# Interface edits in a nanobody designed against FliT

The site on the flagellar protein FliT from Piscirickettsiaceae posed a mixed chemical problem: its helices presented aliphatic side chains, which favor burial, beside lysines and polar groups, which need water or hydrogen-bond partners. All structures and outcomes described here were computed, and none was measured.

Target sequence: MSNKAVKTYMSSIAKDQLILLSHSKNMLLLAQQHKFAELEVLQKQWQPLLEKMLNRYGEQLNIVRAVLLEDAQQMERVLLASQAELGQHFLQSVKANKSVRKYVEP

Starting nanobody (VHH): QVQLVESGGGLVQAGDSLRLSCAASGRTFDNFLTGWFRQALGKEREFVAVIYLYIPLSYYTDSVKGRFTISRDNAKNTVYLQMNSLKPEDTAVYYCARLKNYFNSEEFTASNFDYWGQGTQVTVSS

Predicted structure:
Amino acid sequence: MSNKAVKTYMSSIAKDQLILLSHSKNMLLLAQQHKFAELEVLQKQWQPLLEKMLNRYGEQLNIVRAVLLEDAQQMERVLLASQAELGQHFLQSVKANKSVRKYVEP
Amino acid sequence: QVQLVESGGGLVQAGDSLRLSCAASGRTFDNFLTGWFRQALGKEREFVAVIYLYIPLSYYTDSVKGRFTISRDNAKNTVYLQMNSLKPEDTAVYYCARLKNYFNSEEFTASNFDYWGQGTQVTVSS
Repeated sequence: MSNKAVKTYMSSIAKDQLILLSHSKNMLLLAQQHKFAELEVLQKQWQPLLEKMLNRYGEQLNIVRAVLLEDAQQMERVLLASQAELGQHFLQSVKANKSVRKYVEP
Repeated sequence: QVQLVESGGGLVQAGDSLRLSCAASGRTFDNFLTGWFRQALGKEREFVAVIYLYIPLSYYTDSVKGRFTISRDNAKNTVYLQMNSLKPEDTAVYYCARLKNYFNSEEFTASNFDYWGQGTQVTVSS
């Protein structure tokens, strides 16, 4: 009769699926908010969590797979857009520096 | 902004059924979980049920499993809680809530939810 507490604390598949979905969505939201330090923390937790759940449930996770993939694809798009914005600011800074060096050096 | 309006509460007898509705107005694609919480007199709000808005995935507290069913109608932007086999201990103010831009833990507690309705009273007499 002592194993009831262990069974009670083991998550149901539905709860574990919601944990995966919430973690995925939180990472996407942090990326959209440009909170990259916090995103890095969640990203480090993500792969072990996902591997654990895949080992535990296998194909039973297929119902959430498409949603997790869509979140990852959208996060990638957001991160690439952030890199392009930084690249544009760097290019403008380089152009300004070239103009200054032209007047100062030659 | 999201506004949530609960309806469908009332006074019923033990064994009766009741269906609560949570209508949302205003939309953000950031909202992905809608849940029901309840608060009995003199107690903290406790989790009842939650549903994911994009696929049919739901989770219930143990005391309501098999008696309560959470469902959604995305065309109406409405979530329902069908409560069957009601007991006096189900007496509470029932709140619906939606998660926005929030870190989620492994537990569904009131602190994880950002938007709340005004609540609807459910009273179950013996």

Numbering is sequential along each chain rather than following an antibody scheme. All edits were in the binder, and each variant was compared with the best design so far, called the reference.

## L33F and L57I

In CDR1, L33 only grazed target L18 and S22, while L57 in CDR2 lay against target A14, Q17 and L18. With L33F and L57I, predicted binding was improved, and this variant became the reference. F33 packed against target L18, L21 and S22, I57 kept the leucine's partners, and binder Y52 left L18. The larger ring probably filled space that leucine had left open.

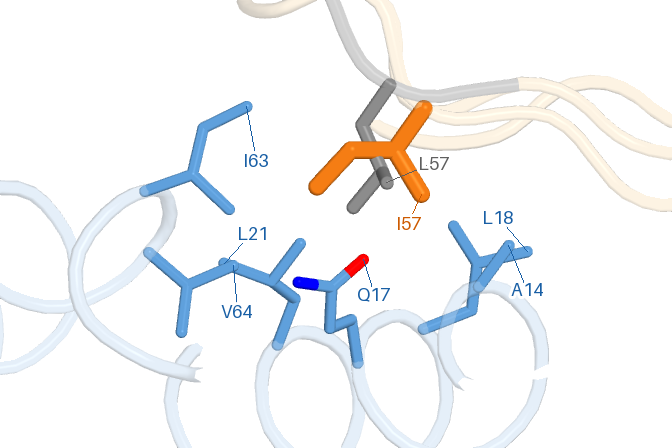
L57I near target A14, Q17 and L18, with the old side chain gray, the new one orange and target residues blue. These views use one predicted model apiece and draw its polar contacts as dashes; the description keeps to bonds found in a majority of the models.

## F32N and Y102F

F32 rested on target K25, and Y102 in CDR3 on target I19 and S22. After F32N and Y102F, predicted binding was essentially unchanged, so the reference stayed. N32 had no stable partner and F102 only brushed target N26, suggesting that the old contacts were dispensable or offset by small shifts elsewhere.

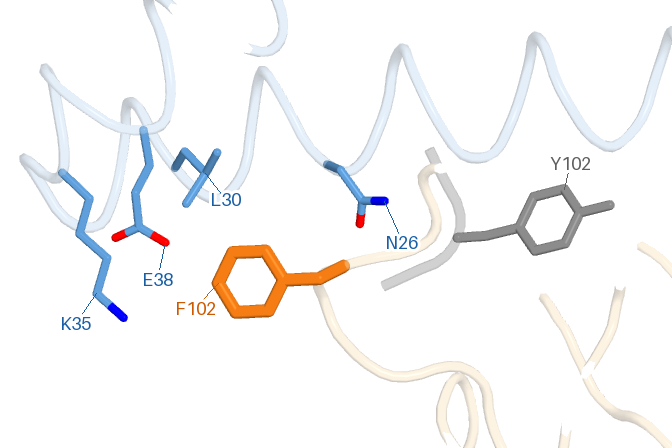
Y102F near target N26, L30 and K35, with the old binder overlaid on the new pose.

## T34A

T34 in CDR1 made no sustained contact with the target. T34A was predicted to strengthen binding and was carried forward. A34 made no contact either, but binder Y102 gained target N26 and L42, and the F103 backbone hydrogen-bonded to target S22, while binder F108 left L18. The smaller side chain may have acted indirectly, letting CDR3 settle differently.

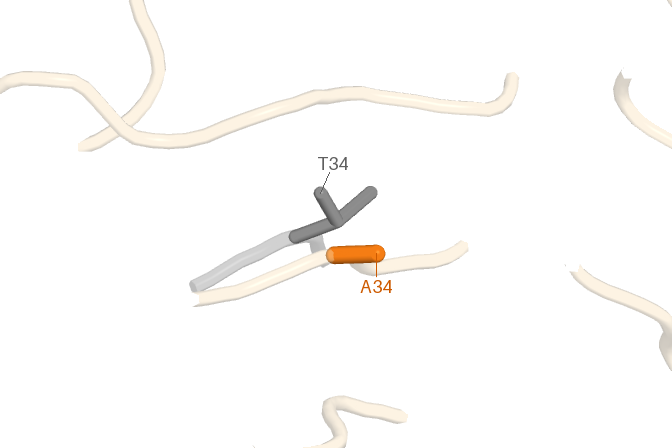
T34A, with no target residue close enough to be drawn.

## I55F and E107R

I55 packed against target I63 and V67, whereas E107 had no steady partner in the reference. Predicted affinity fell with I55F and E107R, and both were discarded. F55 touched the same residues and R107 remained unengaged, so the contacts did not explain the decline.

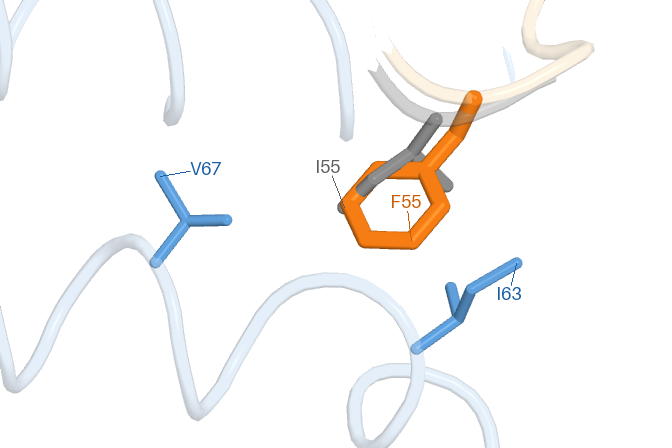
I55F beside target I63 and V67.

## F33Y and Y59R

F33 covered target L18, L21 and S22, and Y59 lay along target K15. Together, F33Y and Y59R were predicted to impair binding severely and were dropped. No reliable pose emerged. A hydroxyl among leucines or a positive charge beside lysine could each have been responsible.

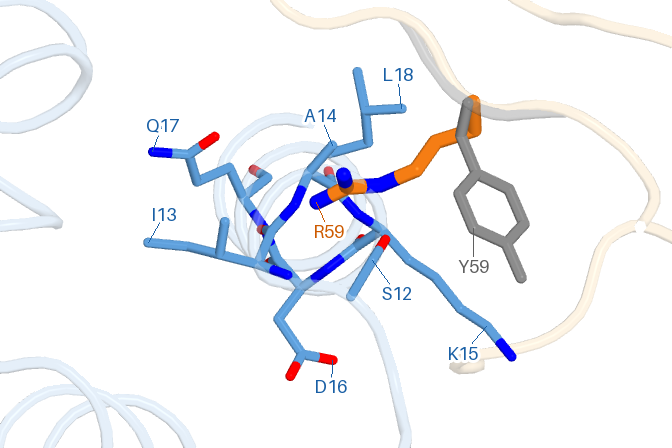
Y59R near target A14, K15 and D16, with the variant overlaid on the earlier design's pose.

## S58T and S105Y

S58 lightly touched target A14 and L18, as S105 did target I19. The variant with S58T and S105Y was expected to be a weaker binder and was not kept. T58 remained marginal, while Y105 packed on I19 and made a backbone hydrogen bond to target K15. Binder Y102, however, lost target N26 and L42, so the added bulk may have shifted CDR3.

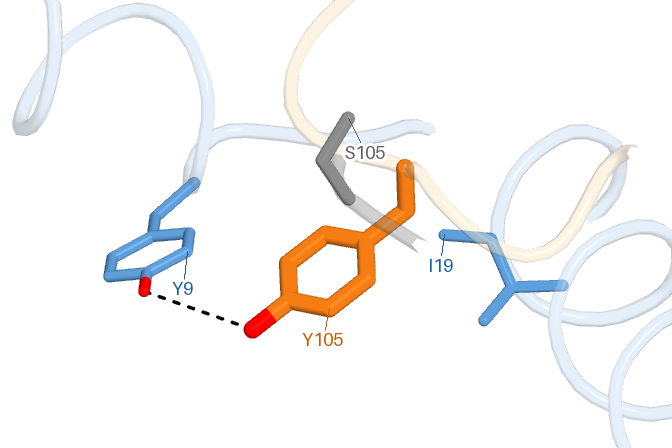
S105Y near target Y9 and I19.

## F33L

F33L alone restored the starting residue where the ring had met target L18, L21 and S22. Predicted binding was reduced, and F33 was retained. L33 barely reached L18, and the bond from binder F103 to S22 disappeared. New contacts from binder F32 and Y52 apparently could not compensate. This reversion isolated the benefit of phenylalanine over leucine here.

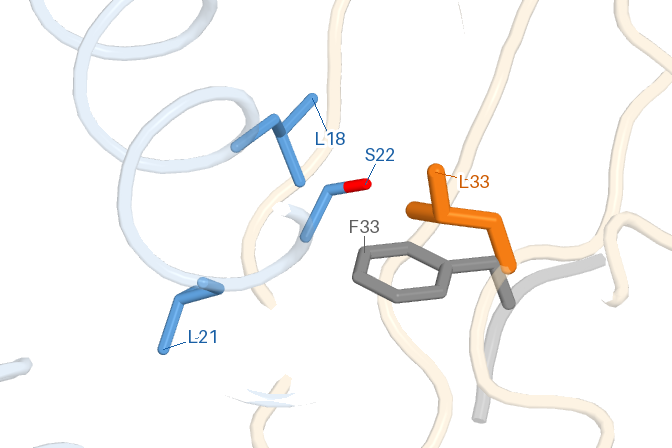
F33L facing target L18, L21 and S22.

## I55V and I57L

I55 met target I63 and V67, and I57 spanned target A14, Q17, L18 and I63. With I55V and I57L, predicted affinity fell sharply, leaving the reference in place. The shorter V55 only skimmed its partners, L57 lost I63, and the bond from binder F103 to target S22 was absent. This nonpolar patch seemed sensitive to side-chain length or branching.

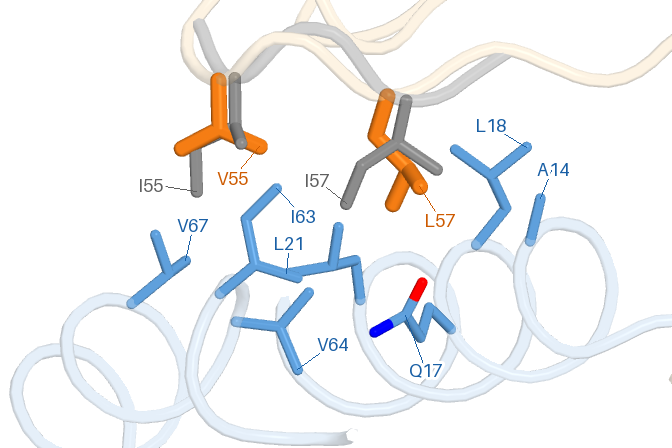
I55V and I57L near target A14, L18, I63 and V67.

## Y102N and F103S

Y102 contacted target S22, N26 and L42, while F103 both packed on S22 and bonded to it through the backbone. Y102N with F103S was predicted to weaken binding greatly and was set aside. N102 made only glancing contacts. New hydrogen bonds, from the S103 backbone to N26 and from binder N104 to target Q45, probably could not replace the surface buried by two rings.

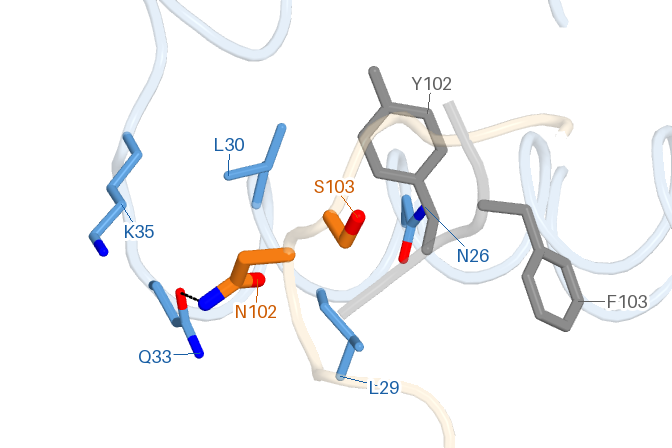
Y102N and F103S near target N26, L30 and Q33, with the old binder overlaid on the new pose.

## Y52I

Y52 in CDR2 lay against target L21 and K25. Predicted binding was greatly reduced by Y52I, so the tyrosine stayed. The complex could not be modelled with confidence. Isoleucine presumably lacked the reach and flat face needed to cover both leucine and the lysine's hydrocarbon stem.

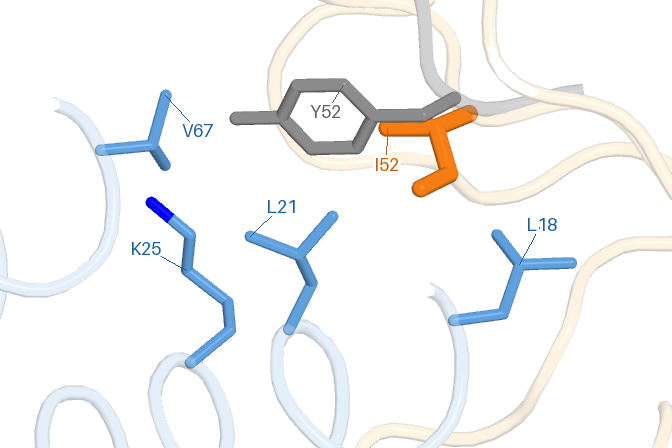
Y52I near target L21 and K25.

## F33D and Y59H

F33D replaced the ring over target L18, L21 and S22, and Y59H the ring against target K15. The result was expected to be a far weaker binder and was rejected. No dependable pose was found. Burying a carboxylate among leucines was a plausible cost, although histidine may also have contributed.

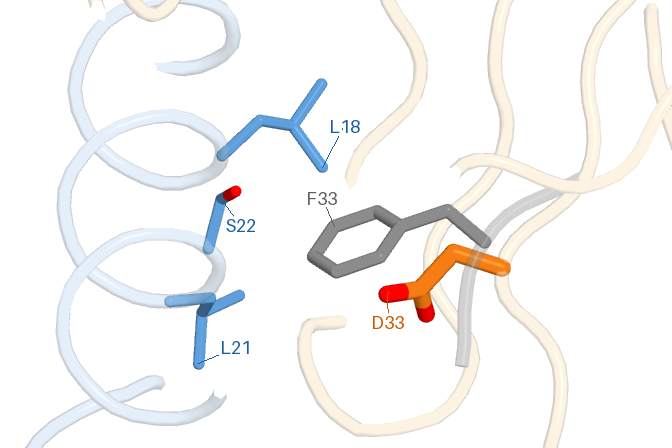
F33D near target L18, L21 and S22, with the variant overlaid on the earlier design's pose.

## F32E and F33Q

F32 packed on target K25, next to F33 on target L18, L21 and S22. Predicted affinity fell steeply with F32E and F33Q, and neither was adopted. E32 formed a salt bridge with K25, and Q33 touched L18 and hydrogen-bonded to its backbone. However, position 33 lost L21 and S22, and binder Y52 lost K25. The polar bonds probably did not repay the lost packing.

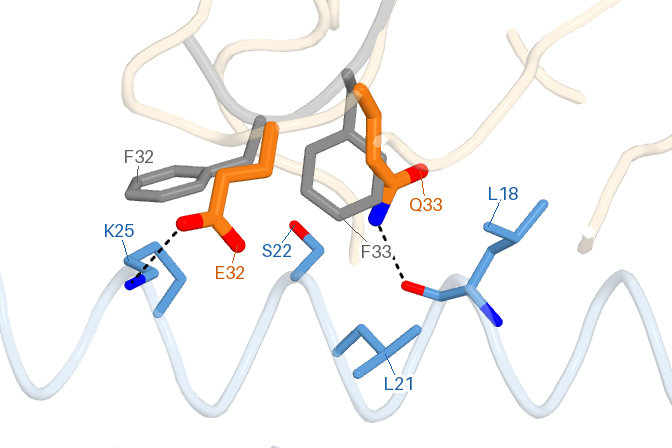
F32E and F33Q facing target L18, L21, S22 and K25.

## F33W and I57K

F33 and I57 shared target L18, with I57 also reaching target A14, Q17 and I63. F33W plus I57K was predicted to impair binding heavily, and the reference stood. The variant gave no credible pose. Tryptophan may have been too large, or lysine too costly to bury in a mostly nonpolar patch.

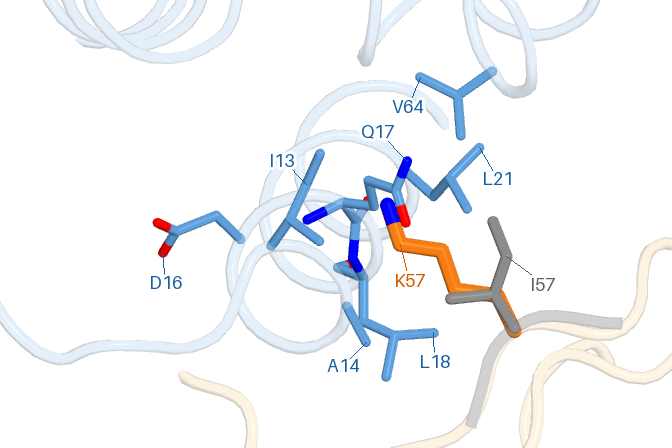
I57K near target A14, Q17 and L18, with the variant overlaid on the earlier design's pose.

## I55L and N101G

I55 sat on target I63 and V67, and N101 in CDR3 had no lasting target contact. I55L with N101G was predicted to improve binding and became the reference. L55 added target V64, binder P56 gained I63, and G101 lightly touched target S22 and L29, although binder Y102 lost S22 and L42. Leucine's fit, glycine's backbone freedom or both may have helped.

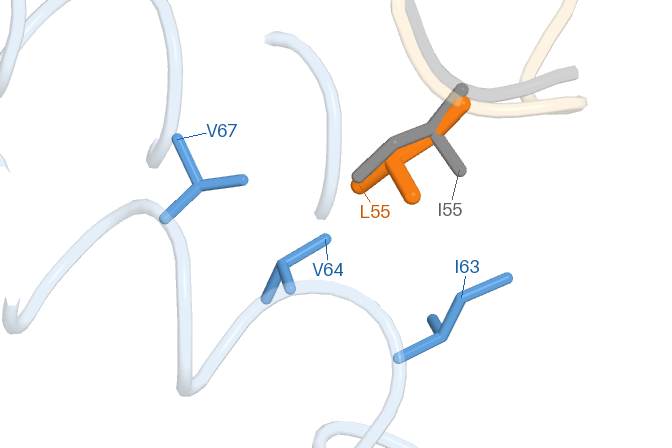
I55L beside target I63, V64 and V67.

## L55F

L55 covered target I63, V64 and V67. With L55F alone, predicted binding was strongly reduced, and leucine was kept. F55 retained only I63, which binder P56 no longer touched. Consistent with the earlier I55F variant, a rigid ring appeared to suit this patch less well than a branched aliphatic chain.

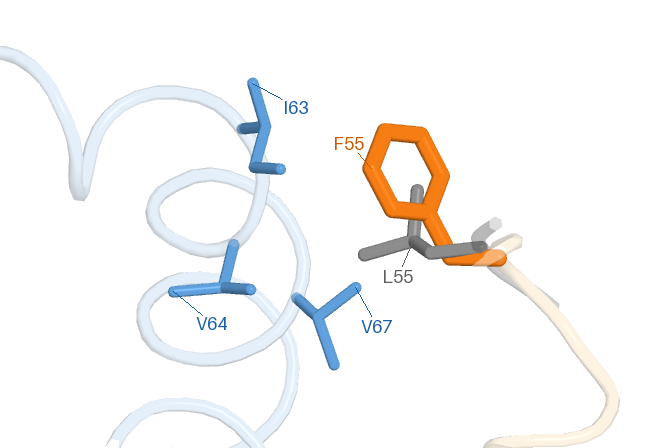
L55F beside target I63, V64 and V67.

## Y52P and E106D

Y52 packed on target L21 and K25, and the E106 backbone hydrogen-bonded to target K15. Predicted affinity fell substantially with Y52P and E106D, which were not kept. D106 preserved the bond and added target I19. P52 instead touched target L18, binder Y54 took over L21 and K25, and binder L55 lost target I63. As with Y52I, removing the tyrosine was the likely cost, perhaps compounded by proline reshaping CDR2.

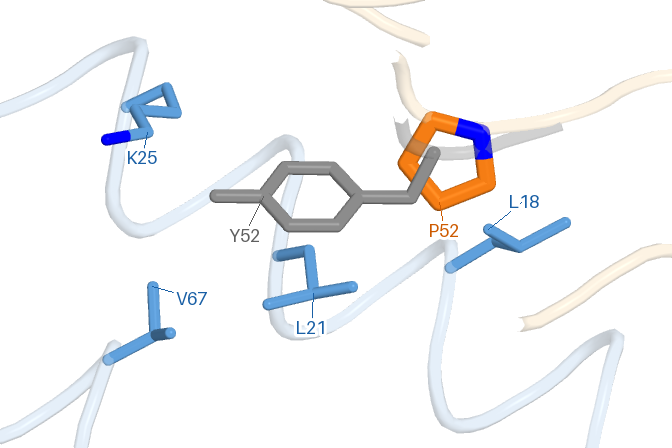
Y52P near target L18, L21 and K25.

## The resulting design and the site's preferences

The best design carried L33F, T34A, I55L, L57I and N101G. Its interface was modelled with confidence, and it was expected to be a much stronger binder than the start.

Final sequence: QVQLVESGGGLVQAGDSLRLSCAASGRTFDNFFAGWFRQALGKEREFVAVIYLYLPISYYTDSVKGRFTISRDNAKNTVYLQMNSLKPEDTAVYYCARLKGYFNSEEFTASNFDYWGQGTQVTVSS

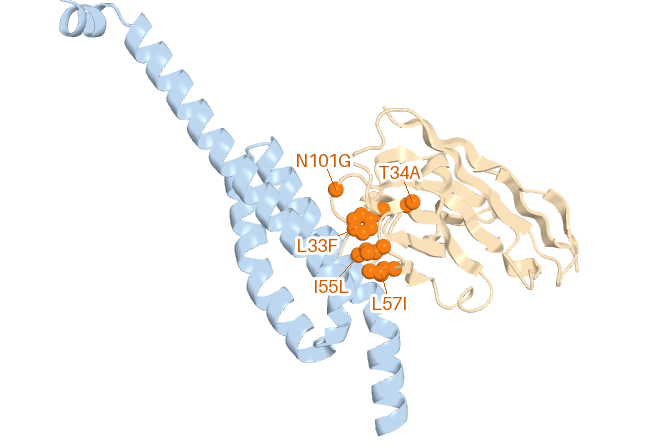
The final complex, with the target pale blue, the binder pale orange and side chains that differ from the start as orange spheres.

The predictions favored closely fitted nonpolar packing. Single edits supported binder F33 over target L18, L21 and S22, Y52 across target L21 and K25, L55 on target I63, V64 and V67, and a small alanine at 34, away from direct contact.

Evidence from paired edits was less specific. It favored keeping binder I57 near target A14 and L18, Y59 along target K15, and aromatic residues at 102 and 103 near target N26 and S22. Glycine at 101 was compatible with improved predicted binding, and position 32 appeared tolerant.

The predictions argued against a ring at 55, loss of the tyrosine at 52, and leucine at 33. Variants placing charged or more polar groups at 33 or 57 also fared poorly, though always alongside another edit. New hydrogen bonds and a salt bridge did not rescue predicted binding when they came at the expense of packing.